Reshaping a nanobody against a Yersinia proteinase inhibitor

The target is the alkaline proteinase inhibitor of Yersinia ruckeri: SSLVLPKVGDLSGQWQLQLNVSGAKICDIELKNTPITPDLIWHASGDTDCLSQLLGSAPQGWRPTPDGIMLTDETGSAVAFFERAQNGYENTLPDDAGVIVLRRVQE

The starting binder is a 117-residue nanobody: EVQLVESGGGLVQPGRSLTLSCAASGSTFGYVLRGWYRQAPGKQRELVAAIIAGITKYADSVKGRFTISRDNAKNSIYLQMNSLRPEDTALYYCARLRLGRDNLDYWGQGTQVTVSS

The two are predicted to dock like this:
Amino acid sequence: SSLVLPKVGDLSGQWQLQLNVSGAKICDIELKNTPITPDLIWHASGDTDCLSQLLGSAPQGWRPTPDGIMLTDETGSAVAFFERAQNGYENTLPDDAGVIVLRRVQE
Amino acid sequence: EVQLVESGGGLVQPGRSLTLSCAASGSTFGYVLRGWYRQAPGKQRELVAAIIAGITKYADSVKGRFTISRDNAKNSIYLQMNSLRPEDTALYYCARLRLGRDNLDYWGQGTQVTVSS
């Protein structure tokens, strides 16, 4: 059971994205439990300008994977992938260029 | 489908300046990193300067001497290199990176910078 795909309801909610450097802007994003395409893609929304600057485009969807969270456009094409890490999810850029962190907002 | 073309390299004396340019053809949508890397003979490639999410990052060895800039209308990035030193001798590449499960990266052919007296 350690390799079970996370349920959408377990990952849905309020999250934040940030490049892991001092002074980086924090982008709010909500991972919704509302499907775009049943059983494949769920709605994501947030600060479009912030997300576009951080990720290169603002995601409109998301899906869980066994090893992470995929943020997508409305058709399910990849915008960014974040692999599971100790304090959330991460995308590590090559050549020590930085780490983009996706972490849940504490309620 | 993205092509990157570097220019502006050359042979210069220590203390002089050069401006490198990198023009991109193709879509500019969706890139998280726009940057300059360099590789000297016998050394590993290193990040020199980058614009990531609106934030500039510089290698310690070039801070205060090099400046990266961006011209979105020309789909270009630039590297202003001042106070050049022999250790700056390298092949300079521009690169663009998109996020994904396996991050997609695009590299130019490189432009040689040689700093010698």
């Amino acid at each position: 059971s350690s390799l079970v795909l996370p349920k959408v309801g377990d990952l849905s909610g309020q999250w934040q994205l940030q490049l892991n450097v001092s002074g980086a802007k924090i982008c709010d994003i909500e991972l919704k439990n509302t499907p775009i395409t049943p059983d494949l893609i769920w709605h994501a929304s947030g600060d479009t300008d912030c997300l576009s600057q951080l990720l290169g485009s603002a995601p409109q969807g998301w899906r869980p994977t066994p090893d992470g969270i995929m943020l997508t456009d409305e058709t399910g094409s990849a915008v960014a992938f974040f692999e599971r890490a100790q304090n959330g999810y991460e995308n590590t850029l090559p050549d020590d260029a930085g780490v983009i962190v996706l972490r849940r907002v504490q309620e | 489908e993205v092509q990157l073309v570097e220019s502006g390299g050359g042979l210069v004396q220590p203390g002089r300046s050069l401006t490198l340019s990198c023009a991109a053809s193709g879509s500019t949508f969706g890139y998280v990193l726009r940057g300059w890397y360099r590789q000297a003979p016998g050394k590993q490639r290193e990040l020199v300067a980058a614009i990531i999410a609106g934030i500039t990052k510089y290698a310690d060895s070039v801070k205060g001497r090099f400046t990266i800039s961006r011209d979105n209308a020309k789909n270009s990035i630039y590297l202003q290199m001042n106070s050049l030193r022999p250790e700056d001798t390298a092949l300079y590449y521009c690169a663009r990176l998109r996020l994904g499960r396996d991050n997609l990266d695009y590299w130019g052919q490189g432009t040689q910078v040689t700093v010698s007296s």

The site on the target is largely hydrophobic, with helical Leu54 and Leu55 alongside strand residues Leu19, Met70, Ala80, Phe81 and Ile100. A target loop from Leu93 to Ala97 adds Pro94 and two acids, Asp95 and Asp96.

All structures and binding effects described here are computed, not measured. Each variant is compared with its parent, the best design so far. Numbering is sequential along each chain, and residues belong to the binder unless marked as the target's.

V32P/L33Y, in CDR1, is predicted to boost binding. The original residues only graze the site. Pro32 now rests on target Leu55 and Gly56, while Tyr33 lies against target Leu54, Leu93 and Ile100 and hydrogen-bonds to the backbone of that Leu54. Tyrosine plausibly suits a greasy patch with an exposed backbone group, and proline may steady the loop, though their effects cannot be separated. This variant becomes the parent.

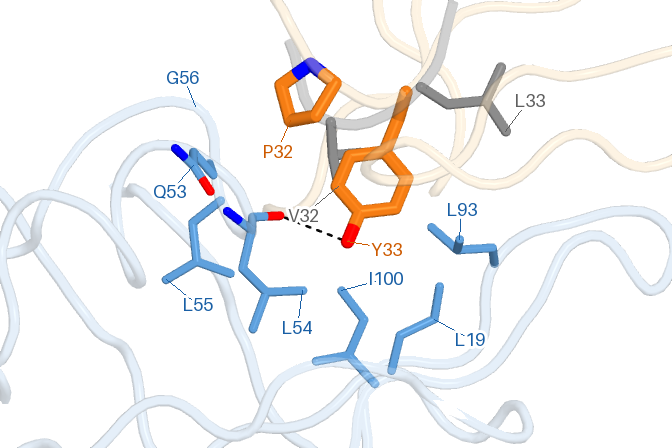
V32P/L33Y near target Leu54, Leu55, Gly56, Leu93 and Ile100, with old side chains gray, new ones orange and target residues blue. These views use one predicted model apiece and draw its polar contacts as dashes; the discussion ignores those that don't recur across predictions.

Adding I55Y/R101P is predicted to boost binding further. In CDR2, Tyr55 covers target Leu19, Val21 and Ala24, where isoleucine reaches only the valine. In CDR3, Pro101 gives up arginine's salt bridge to target Asp67 but meets target Met70 as well as Phe81. Broader nonpolar contact may outweigh the lost charge pair. Both substitutions are kept.

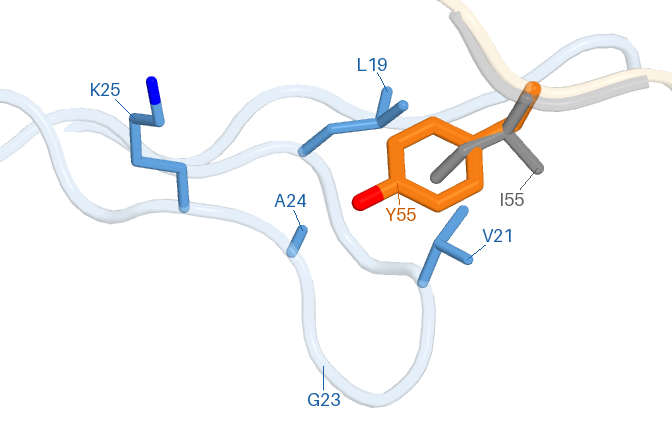
I55Y beside target Leu19, Val21 and Ala24.

With F29S/L97F, predicted binding diminishes. Phe97 touches target Pro94 as leucine does, and Ser29 makes only glancing contact. The binder shifts, however, and Tyr33 moves toward target Pro94 and Ala97, losing its hydrogen bond and its hold on target Leu93 and Ile100. That displacement is a likely cost, and the parent stays.

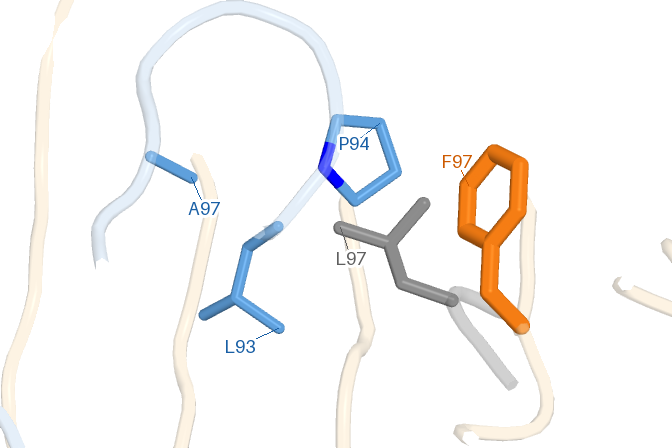
L97F with target Leu93, Pro94 and Ala97.

Y33F/L104N is also predicted to diminish binding. Lacking the hydroxyl, Phe33 cannot bond to the backbone of target Leu54, and it settles against target Leu93 and Ala97. Position 104 has no lasting contact in either form, so the missing hydroxyl is the likelier explanation. Neither change is kept.

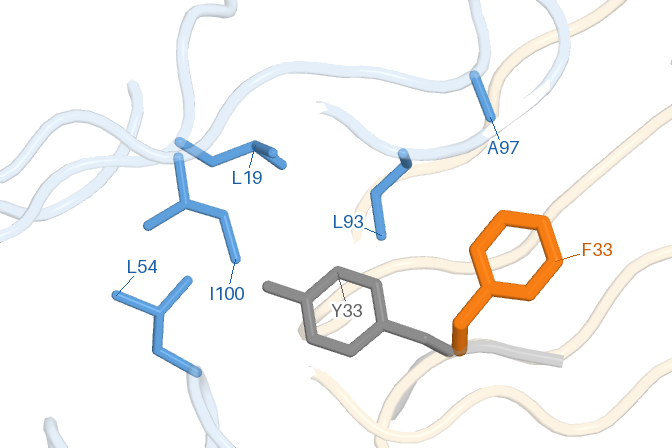
Y33F among target Leu54, Leu93, Ala97 and Ile100.

The pair K57A/P101Y diminishes predicted binding and is set aside. Alanine loses the hydrogen bond from Lys57 to the backbone of target Asp96, along with contact to target Ala97. Tyr101 retains proline's partners and adds a hydrogen bond to target Asp67. The cost may come from removing the lysine, from losing proline's rigidity, or both.

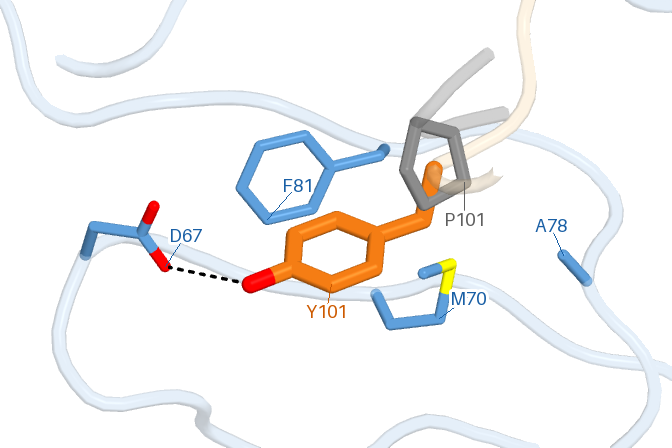
P101Y near target Asp67, Met70 and Phe81.

P32A/Y33H is predicted to diminish binding sharply. The variant cannot be placed reliably on the target, so there are no new contacts to read. Alanine is more flexible than proline, and histidine is smaller and more polar than tyrosine, which could undo the fit around target Leu54 and Leu55. The parent stands.

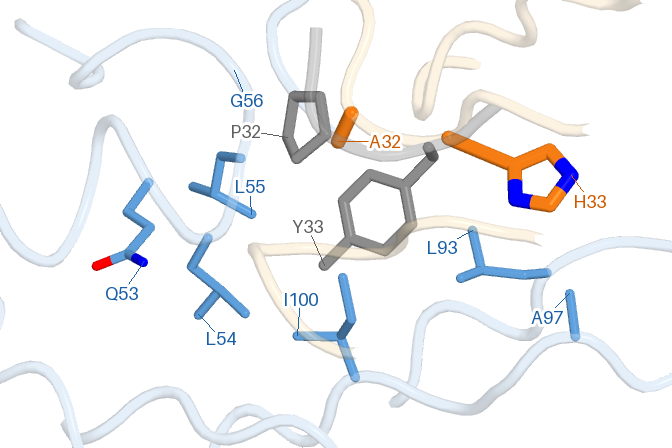
P32A/Y33H with target Leu54, Leu55, Gly56 and Leu93.

G100F/P101R leaves predicted binding about the same. Phe100 lies along target Ala78, Val79 and Ala80, a stretch that glycine hardly reaches. Arg101 restores the salt bridge to target Asp67 but loses target Met70. Gains and losses may cancel, and the parent is retained.

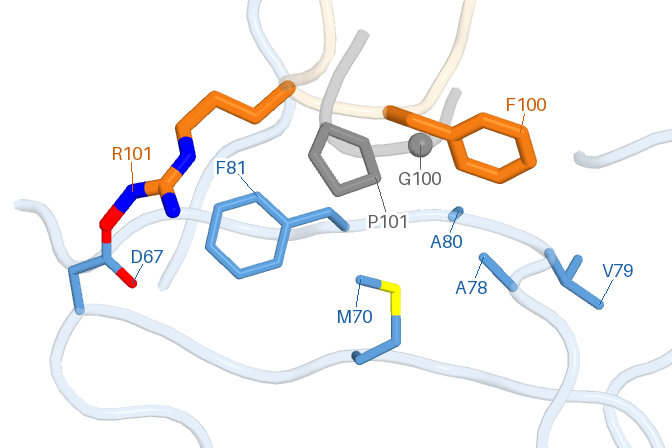
G100F/P101R beside target Asp67, Met70 and Ala78 through Phe81.

For P32V/N103G, the prediction is greatly diminished binding. Val32 still meets target Leu55 and Gly56, and Gly103 loses only a faint touch on target Thr92, so the contacts do not explain the drop. Backbone freedom might, since removing a proline and adding a glycine can each loosen a loop. The variant is discarded.

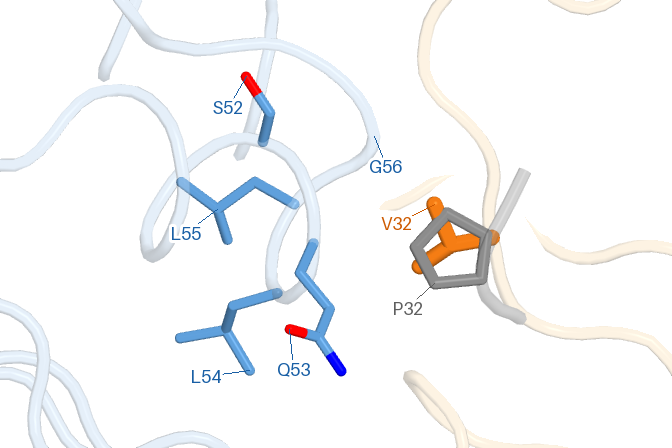
P32V next to target Leu54, Leu55 and Gly56.

Y33I/K57A is expected to diminish binding severely. No dependable bound arrangement emerges. The new side chains cannot make the hydrogen bonds that Tyr33 and Lys57 offer to the target backbone at Leu54 and Asp96, so the binder may be losing two anchors at once. The parent is unchanged.

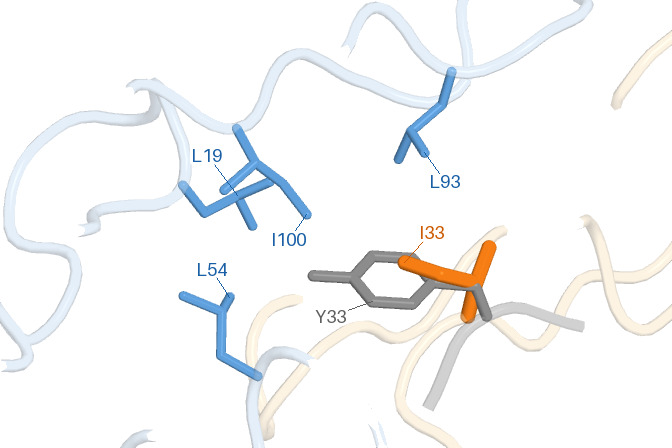
Y33I with target Leu19, Leu54, Leu93 and Ile100.

Modelled binding diminishes with P32Y/Y33I. Tyr32 only brushes target Gly56, and Ile33 scarcely reaches target Leu54 and Ile100. Neighbouring Phe29 and Tyr31 pick up contacts, while Tyr55 loses target Val21. A tyrosine one position earlier apparently cannot stand in for the parent's pair, which stays.

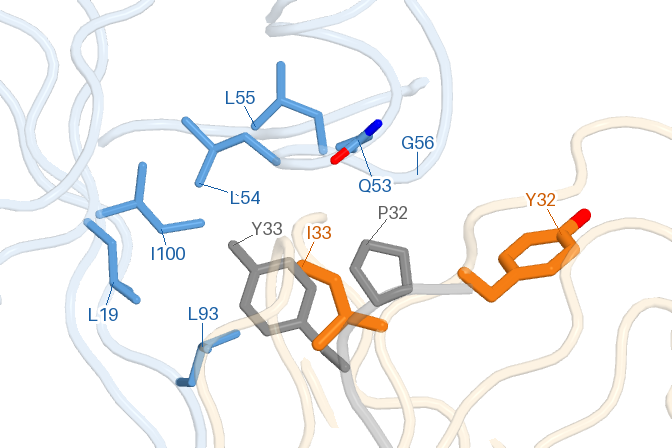
P32Y/Y33I near target Leu54, Leu55, Gly56 and Ile100.

K57R/L99A is predicted to diminish binding by a wide margin and is dropped. Arg57 preserves lysine's contacts. Leu99, however, fits among target Leu55, Ala80 and Ile100 while its backbone bonds to target Phe81 and Asn91, and alanine keeps only the contact with target Ala80. This suggests that leucine both fills a hydrophobic hollow and positions the CDR3 backbone.

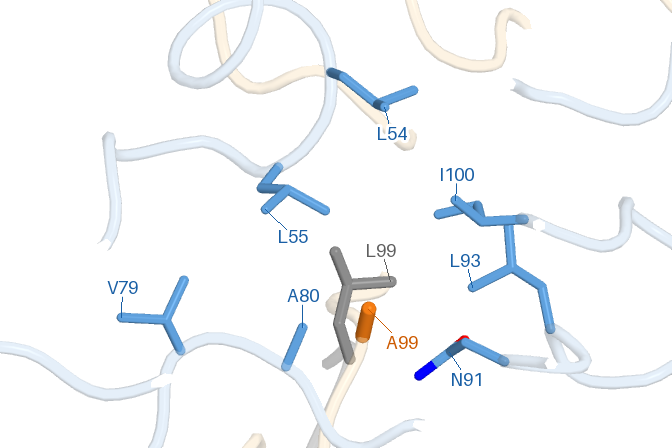
L99A among target Leu55, Ala80, Asn91 and Ile100.

N103T/L104N diminishes computed binding. Position 103 trades a light touch on target Thr92 for one on target Ala78, and position 104 still has no stable partner. These contacts offer no clear reason for the result. The parent carries on.

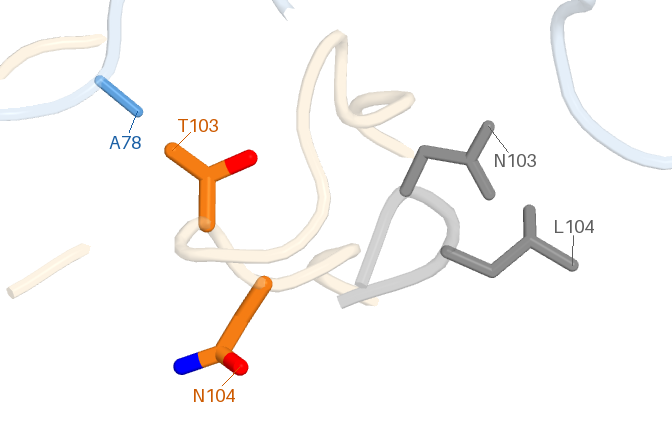
N103T/L104N near target Ala78, with the old binder overlaid on the new pose.

D102G/N103E is predicted to diminish binding slightly. Gly102 skims target Pro94, Glu103 finds no steady partner, and Pro101 slips off target Met70. A small rearrangement of CDR3 may be responsible, and neither substitution is adopted.

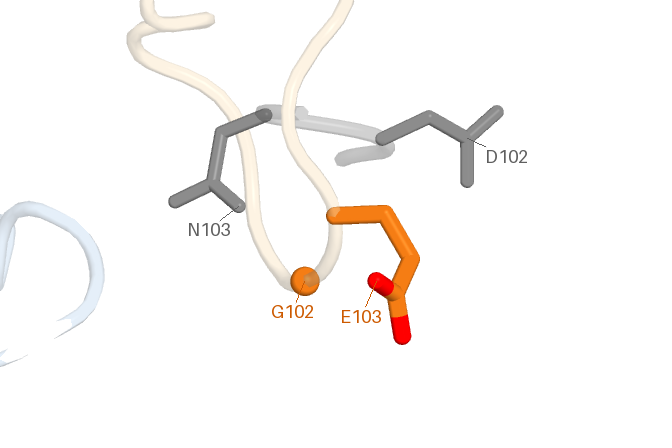
D102G/N103E with the old binder overlaid on the new pose and no target residue near enough to draw.

With K57R/G100L, predicted binding is essentially unchanged. Arg57 bonds to the target backbone at Ala97 instead of Asp96, and Leu100 gains contact with target Ala78 and Ala80. Possibly offsetting this, Tyr55 loses target Leu19, Pro101 loses target Met70, and Asp105 comes close to the like charge of target Asp95. The parent stays, but the apparent tolerance of Arg57 points to L99A as the main cost in K57R/L99A.

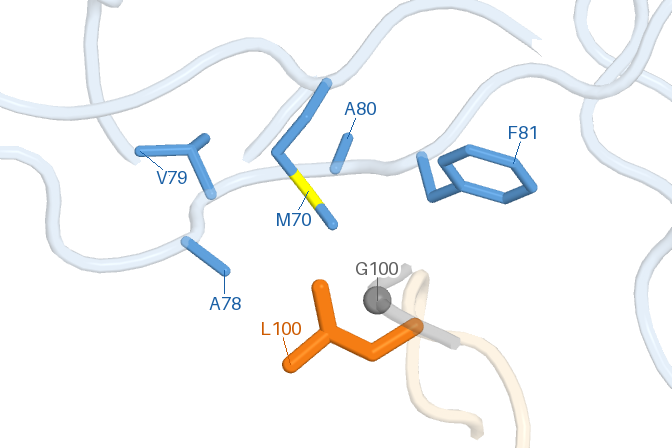
G100L beside target Ala78, Val79, Ala80 and Phe81.

R34M/R98G is predicted to boost binding. Position 34 makes no sustained contact before or after, and position 98 only grazes target Leu93 in both forms, so direct contacts do not account for the gain. Asn103 does acquire a hydrogen bond to the backbone of target Val79. Removing two long, charged side chains may let the loops settle differently. This variant is the new parent.

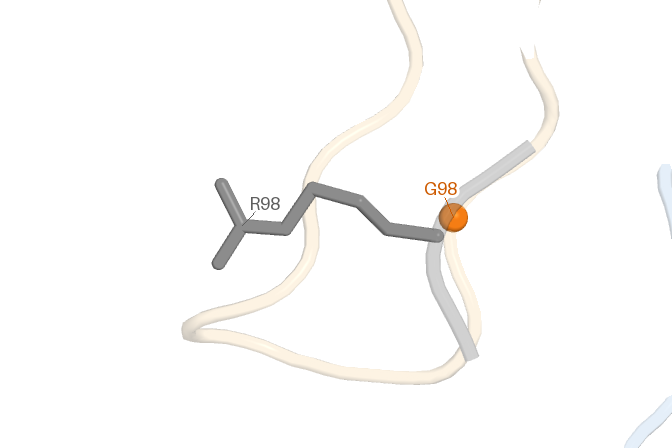
R98G, with no target residue near enough to draw.

On that parent, L97F/D105L boosts predicted binding. Phe97 extends from target Pro94 to Ala97, and Leu105 sits against that proline, which aspartate barely reaches. Tyr37 switches its hydrogen bond from the backbone of target Pro94 to target Asp95, while Asn103 loses its bond to target Val79. Covering the proline and removing a negative charge near an acidic loop could both help. Since L97F also appears in the unfavorable F29S/L97F, its value may depend on the surrounding sequence. Both substitutions are kept.

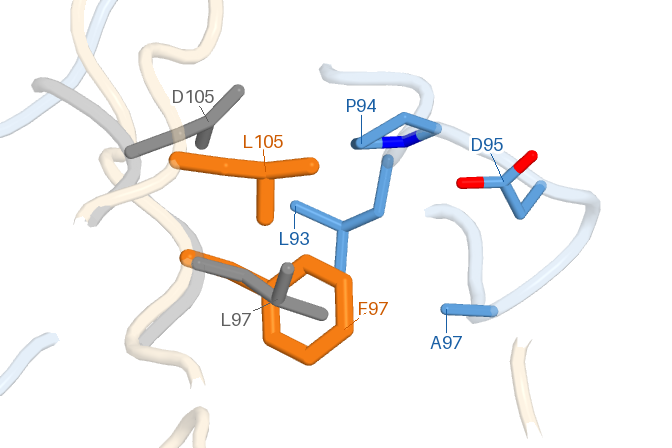
L97F/D105L with target Leu93, Pro94, Asp95 and Ala97.

The best design overall carries V32P/L33Y/R34M/I55Y/L97F/R98G/R101P/D105L, and it is predicted to bind far better than the start, with a confidently modelled interface: EVQLVESGGGLVQPGRSLTLSCAASGSTFGYPYMGWYRQAPGKQRELVAAIIAGYTKYADSVKGRFTISRDNAKNSIYLQMNSLRPEDTALYYCARFGLGPDNLLYWGQGTQVTVSS

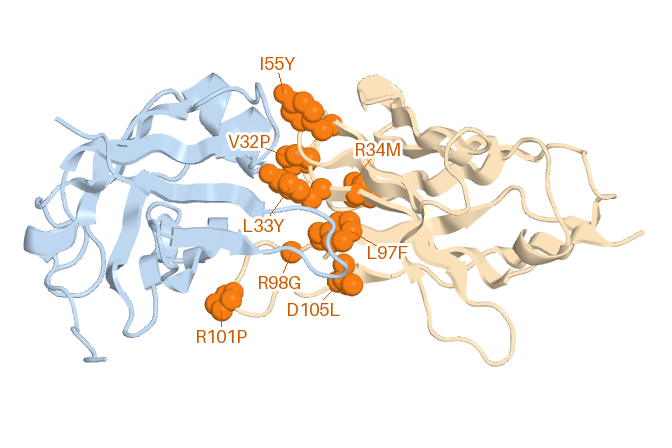
The whole final complex, with the target pale blue, the binder pale orange and side chains that differ from the start as orange spheres.

Against this target, the predictions favor broad hydrophobic contact secured by hydrogen bonds to the target backbone. In CDR1 they favor rigid Pro32 together with Tyr33, whose ring and hydroxyl both engage target Leu54. In CDR3 they favor a leucine-sized side chain at 99 among target Leu55, Ala80 and Ile100, with Pro101 on target Met70 and Phe81. CDR2 contributes nonpolar Ile52 and aromatic Tyr55 around target Leu19, plus a long hydrogen-bond donor, lysine or arginine, at 57. Around target Pro94 and Asp95, the preferred combination is nonpolar Phe97 and Leu105 with a hydrogen bond from framework Tyr37. Met34 and Gly98 are jointly favored over arginines, despite little direct contact.

Because the substitutions come in pairs, advice about any single position is an inference. With that caveat, the predictions argue against replacing Pro32 or Tyr33, trimming Lys57 or Leu99 to alanine, or disturbing Asn103 and Leu104, and they show no clear benefit from extra bulk at position 100.